User: The target is a cyclic-phosphate processing receiver domain-containing protein from the Rhizobium/Agrobacterium group.

Target sequence: MTEVNETVSGWVLFLDDEREPPKSADVWNKEVVHAKNIREFIAAIEERGEPFVVMFDWYLGSGEPDGLEAARWLVAYDREHDILKQGFIYDSQSSDREKARDIVRIIANHLADKFDTDPDDAAREARRRARAVTGPNTRPTPSRFRFGRR

Starting nanobody, numbered sequentially rather than by an antibody scheme: DVQLVESGGGLVQAGGSLRVSCAASGRTFSIPVMGWFRQAPGKEREFVAAILWLSGTTYYADSVKGRFTISRDSAKNTVYLQMNSLKPEDTAVYYCAARKPIPGSRYDRGEEYQYWGQGTQVTVSS

Structure prediction before any mutation:
Amino acid sequence: MTEVNETVSGWVLFLDDEREPPKSADVWNKEVVHAKNIREFIAAIEERGEPFVVMFDWYLGSGEPDGLEAARWLVAYDREHDILKQGFIYDSQSSDREKARDIVRIIANHLADKFDTDPDDAAREARRRARAVTGPNTRPTPSRFRFGRR
Amino acid sequence: DVQLVESGGGLVQAGGSLRVSCAASGRTFSIPVMGWFRQAPGKEREFVAAILWLSGTTYYADSVKGRFTISRDSAKNTVYLQMNSLKPEDTAVYYCAARKPIPGSRYDRGEEYQYWGQGTQVTVSS
């Protein structure tokens, strides 16, 4: 009998204004929801609840709130509604290393506080978990191929 | 404890307009999906419109696009359905509904809505 935990499906939330998710069907083996701005990000969570994985870009287009604002929203939403479980997987595909780290740190600090764990350990674990899910041949393509943008 | 109470139904001439309201007492952020459904005599209940409370995103059945507008007033915890250019085939009992997020779900699946009002009658005469 293999019915129980193996039949529960998750979904991936990919926040990026331009890039398509990497070949998600083959690698993530889960439905991928591509949100191009914070409004679509919020709508996806309203409709579906907790994602299995969230991937954040920072820049979401001229005049749009950025991926850090989306991460801050997710933290605030979880404080109020308790939707994120221990082991929640998240990362950033931003080509700006400091911005990517800022996004991961905000979420890692929140989850560490929520589950009473060390925030430095939480941040390292988050990056390890995200790498295990995306793998070396499945990482999102950085948008920095268009220089002067990100 | 969520209670949904519709109001604003009535009799209207074809081509006319009507706004129905749904007061959603007890609804919280954990129940962000609000919808309107309708059922005509002898027919199956059908989806009309939905709104996602936080994002403000709206969805409409093809049969009402361009004629109906769903909106919300967060201060009053109330959802509205503005119905314009009404046709006799819009005659139905209109139900307000609400649900929690559900993985893999869609906004138009009435059986996935947890909370329902008692309905308000809208009658469009020719």

Reply: All structures and binding effects discussed here are computed predictions, not experimental measurements.

User: What does the binder mutation W53I do?

Reply: W53, in CDR2, hydrogen-bonds through its backbone to target E46. With isoleucine, predicted affinity decreases, and the starting design remains the reference. No reliable pose emerges. A beta-branched side chain may shift the loop backbone that meets E46.

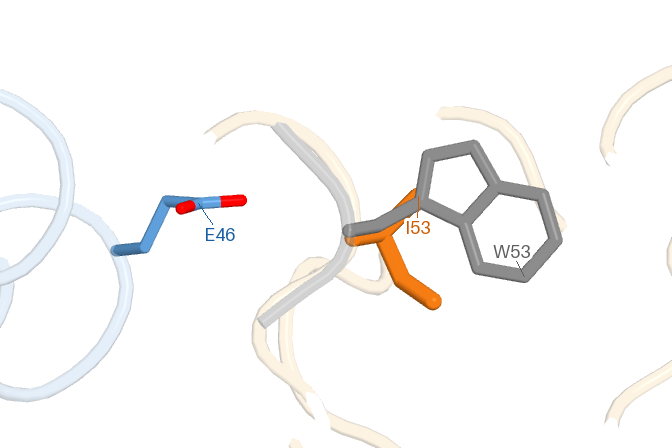
W53I is shown near target E46, with the old side chain gray, the new one orange and the target blue. Throughout, dashed lines are the polar contacts of just the one model drawn; the description keeps to bonds found in a majority of the models.

User: What about P103Y in CDR3?

Reply: P103 only grazes target R48. Tyrosine is disfavored by the calculation, and the candidate cannot be placed with confidence. Since proline touches so little, its value may lie in restraining the loop.

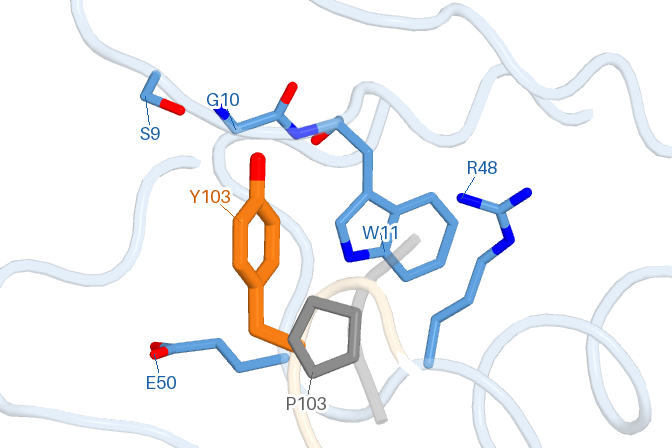
P103Y is shown with target S9, G10, W11, R48 and E50.

User: And W53H?

Reply: This again replaces the tryptophan whose backbone bonds to target E46. Predicted binding is stronger, so this candidate becomes the reference. H53 keeps the bond, while binder S30 gains a hydrogen bond to target E80, and binder L54 and R99 pack against target W73 and E47, respectively. Binder F29 leaves target H81, and binder P101 leaves target E46 and R48. The smaller ring may let the loops settle differently.

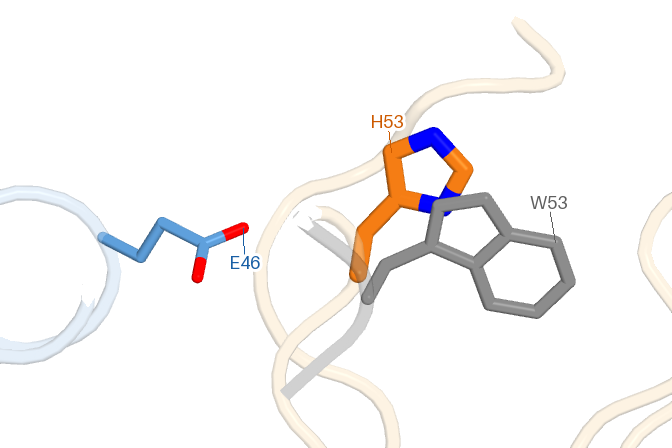
W53H is shown beside target E46.

User: How does R99M fare?

Reply: R99, in CDR3, rests against target E47 and hydrogen-bonds to its backbone. Methionine brings a large predicted loss and leaves the pose uncertain. It offers a long side chain but cannot donate that hydrogen bond, a likely cause.

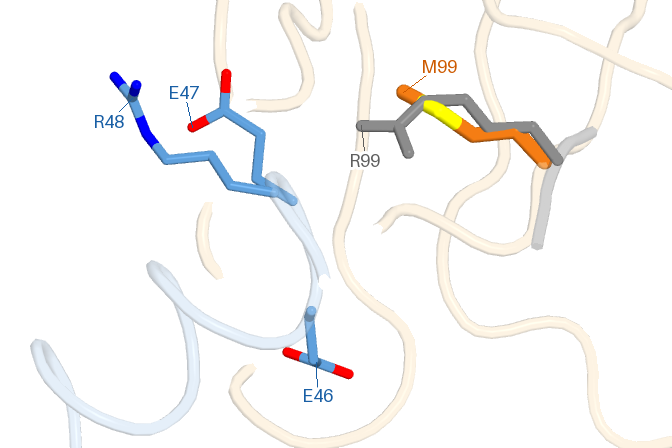
R99M is overlaid on the reference pose near target E46, E47 and R48.

User: What happens with R106F?

Reply: R106, in CDR3, forms salt bridges with target E31 and E47, and lies against target R48 despite their like charges. Predicted affinity decreases sharply, with no dependable pose. Phenylalanine removes the repulsion, but losing the salt bridges probably costs more.

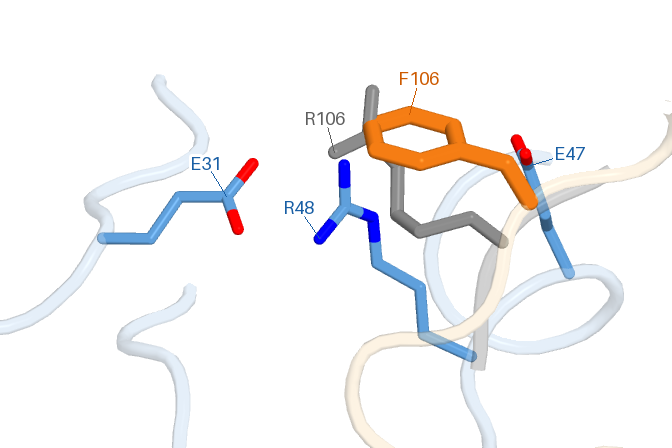
R106F is shown with target E31, E47 and R48.

User: Suppose P103Q and S105E are made together?

Reply: In the reference, P103 brushes target S9, R48, G49 and E50, while binder S105 hydrogen-bonds to the backbone of target E47. The pair is strongly disfavored by the calculation and yields no convincing complex. A looser loop or an added negative charge near target glutamates could be responsible, but the effects cannot be separated.

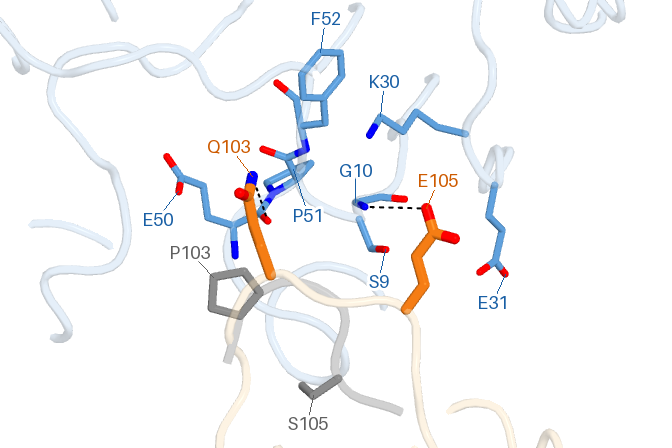
P103Q and S105E are shown with target residues including S9, K30, E31 and E50.

User: What about P32K with T57G?

Reply: P32, in CDR1, sits against target E46 and H81, and T57, in CDR2, lightly contacts target A43. Predicted binding is much weaker, and the placement is unresolved. Both mutations allow more backbone freedom, which may unsettle the loops, though neither can be blamed alone.

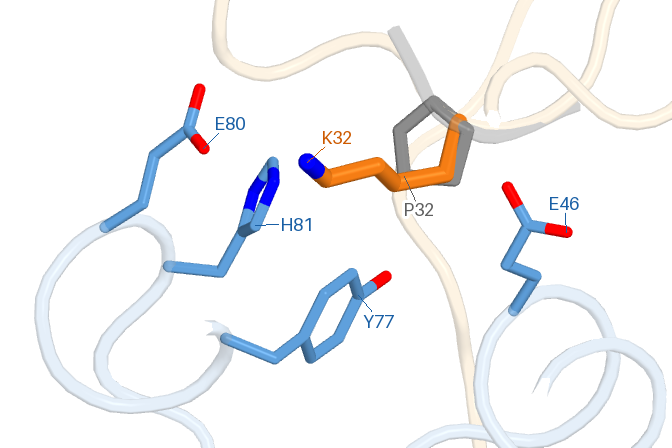
P32K is overlaid on the reference pose near target E46, Y77, E80 and H81.

User: And S55F with Y107W?

Reply: S55, in CDR2, nestles against target I42 and A43 and bonds to target E46 through both backbone and hydroxyl. Y107, in CDR3, contacts target E47 and makes a backbone hydrogen bond to it. The result is a large predicted loss, without a trustworthy pose. Phenylalanine removes the hydroxyl, and either larger ring might crowd the target helix.

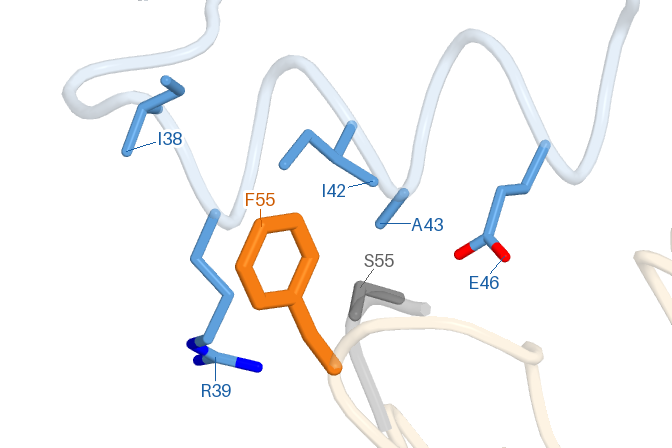
S55F is overlaid on the reference pose near target I38, R39, I42, A43 and E46.

User: What does R99N do?

Reply: It replaces the arginine that lies along target E47 and bonds to its backbone. Predicted affinity decreases greatly, and no clear binding mode appears. Asparagine can donate hydrogen bonds but is probably too short to make this one.

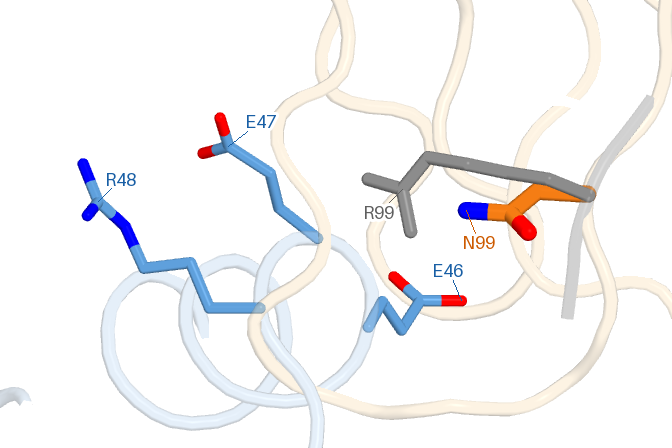
R99N is overlaid on the reference pose beside target E46, E47 and R48.

User: How do F29S and S105G fare together?

Reply: F29, in CDR1, has no consistent target contact in the reference, while S105 bonds to the backbone of target E47. The pair is favored by the calculation, and both mutations join W53H in the reference. S29 grazes target E80 and H81, and binder G105 grazes target E47 and R48.

Binder R99 gains a bond to the backbone of target E46 but stops packing against E47. Binder P101 trades target Y77 for H81, and binder S30 loses its bond to target E80. Glycine may help CDR3 reposition, though neither mutation can be credited separately.

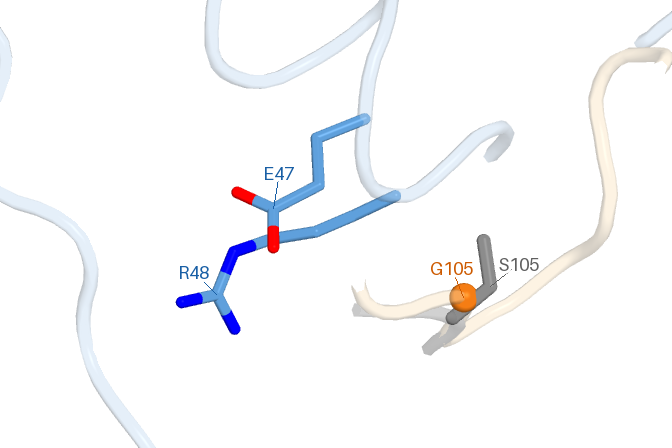
S105G is shown with target E47 and R48.

User: What if H53W now restores the tryptophan?

Reply: H53 makes the backbone bond to target E46. Predicted binding is essentially unchanged, so the reference keeps histidine. Tryptophan preserves the bond, binder S29 gains one to target E80, and binder L52 meets target E47. Either flat ring seems acceptable here, so histidine's earlier advantage may depend on the surrounding sequence.

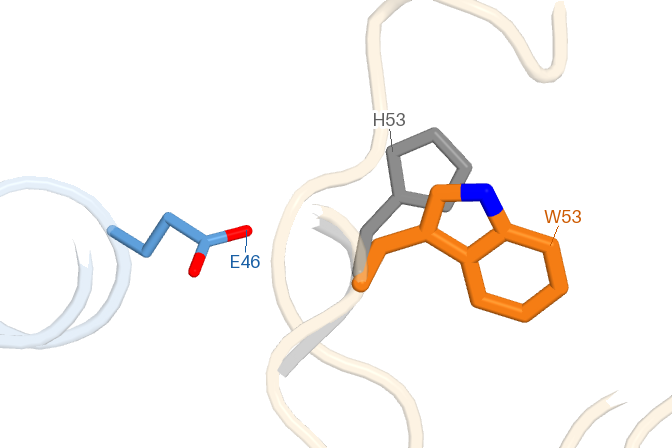
H53W is shown beside target E46.

User: What is the effect of I102E?

Reply: I102, in CDR3, makes only glancing contact with target E47, R48 and G49. Predicted binding is far weaker. Glutamate still brushes R48 and G49, but binder R99 loses its bond to target E46, and binder R106 no longer packs against target R48. An added acid near this glutamate-rich surface may displace the loop.

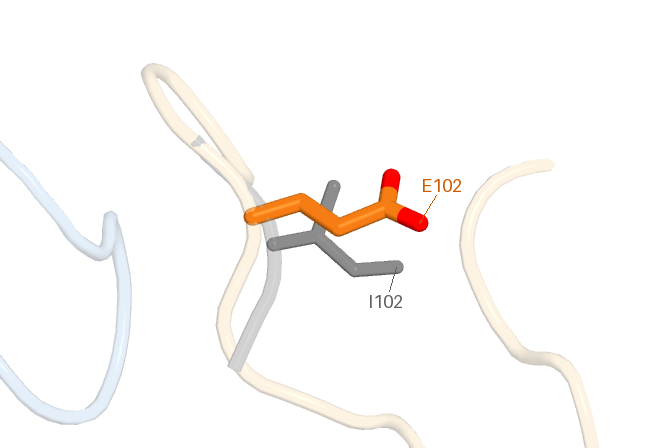
The binder mutation I102E is shown in close-up.

User: And R106L?

Reply: R106 now forms a salt bridge with target E31 and still lies against target R48. The calculation strongly disfavors leucine and gives no reliable pose. As with phenylalanine, a hydrophobic side chain apparently cannot replace the charge pairing.

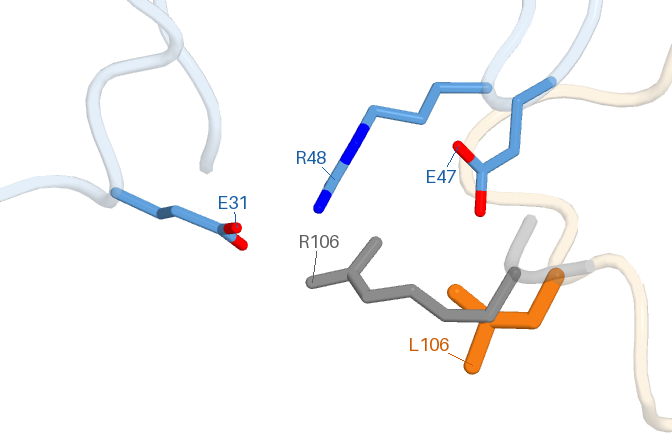
R106L is shown with target E31, E47 and R48.

User: What about S55D with P103L?

Reply: S55 touches target I42 and A43 and bonds to E46, while binder P103 skims target R48, G49 and E50. Predicted affinity decreases steeply, and the binding mode is uncertain. Aspartate would likely repel target E46, although losing the proline may also contribute.

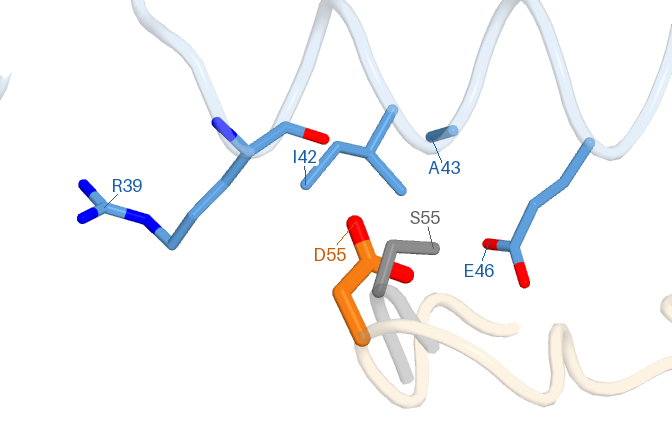
S55D is overlaid on the reference pose near target R39, I42, A43 and E46.

User: How does R99H compare with the reference?

Reply: R99 bonds to the backbone of both target E46 and E47. Histidine gives a large predicted loss and no settled pose. Together with methionine and asparagine, it suggests that this position needs both arginine's reach and its hydrogen-bond donors, and perhaps its charge.

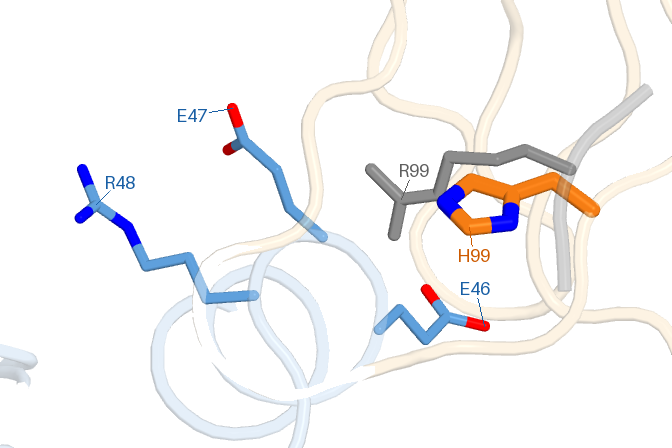
R99H is shown with target E46, E47 and R48.

User: What does T57Y do?

Reply: T57 only just reaches target A43. Predicted affinity increases, and this candidate becomes the reference. Y57 lies against target R39, E40 and A43, so its broad ring probably covers helix surface that threonine leaves exposed.

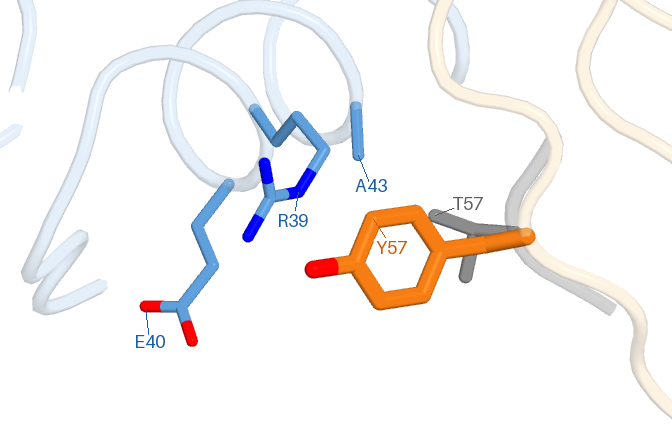
T57Y is shown with target R39, E40 and A43.

User: Where does that leave the design?

Reply: The best candidate carries F29S, W53H, T57Y and S105G. Its predicted binding is much stronger than the starting design's, and its interface is modelled with moderate confidence.

Final sequence: DVQLVESGGGLVQAGGSLRVSCAASGRTSSIPVMGWFRQAPGKEREFVAAILHLSGYTYYADSVKGRFTISRDSAKNTVYLQMNSLKPEDTAVYYCAARKPIPGGRYDRGEEYQYWGQGTQVTVSS

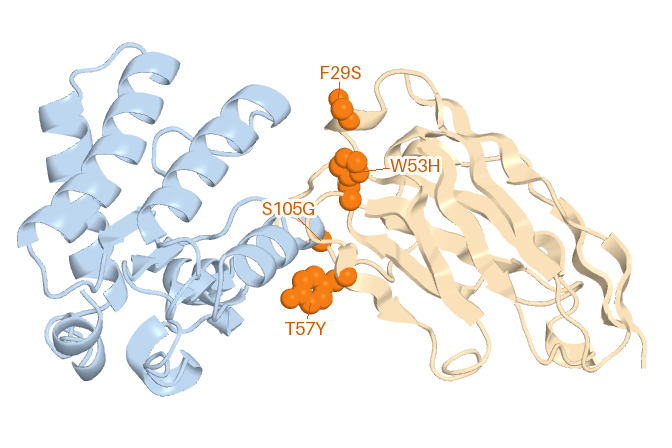
The final complex is shown with the target pale blue, the binder pale orange and the side chains that differ from the start as orange spheres.

User: What does this target want from a binder?

Reply: The predictions favor hydrogen bonds centered on target E46 and E47, with packing around them. In CDR2, the backbones of binder residues 53 to 55 and the S55 hydroxyl engage E46. That arrangement appears to suit histidine or tryptophan at 53 and a small hydrogen-bond donor at 55. Binder L52 covers target A43 and E46, and binder L54 supplies hydrophobic contact with target I42, W73 and Y77. Tyrosine at 57 extends the interface along the helix.

In CDR3, the calculation favors arginine at 99, reaching the backbone of target E46 and E47, and at 106, pairing with target E31. The backbones of binder G104 and Y107 bond to target R48 and E47, respectively, while binder P101 rests on target H81 and I83. In CDR1, S29 and S30 bond to target E80 and H81, and binder P32 meets target E46. Serine at 29 and glycine at 105 are supported only as a pair.

The predictions argue against replacing either arginine, or placing isoleucine at 53 or glutamate at 102. Every candidate lacking P103 is disfavored, so light contact does not make a residue expendable. Bulk or negative charge at 55 also looks risky, though that evidence comes only from paired mutations.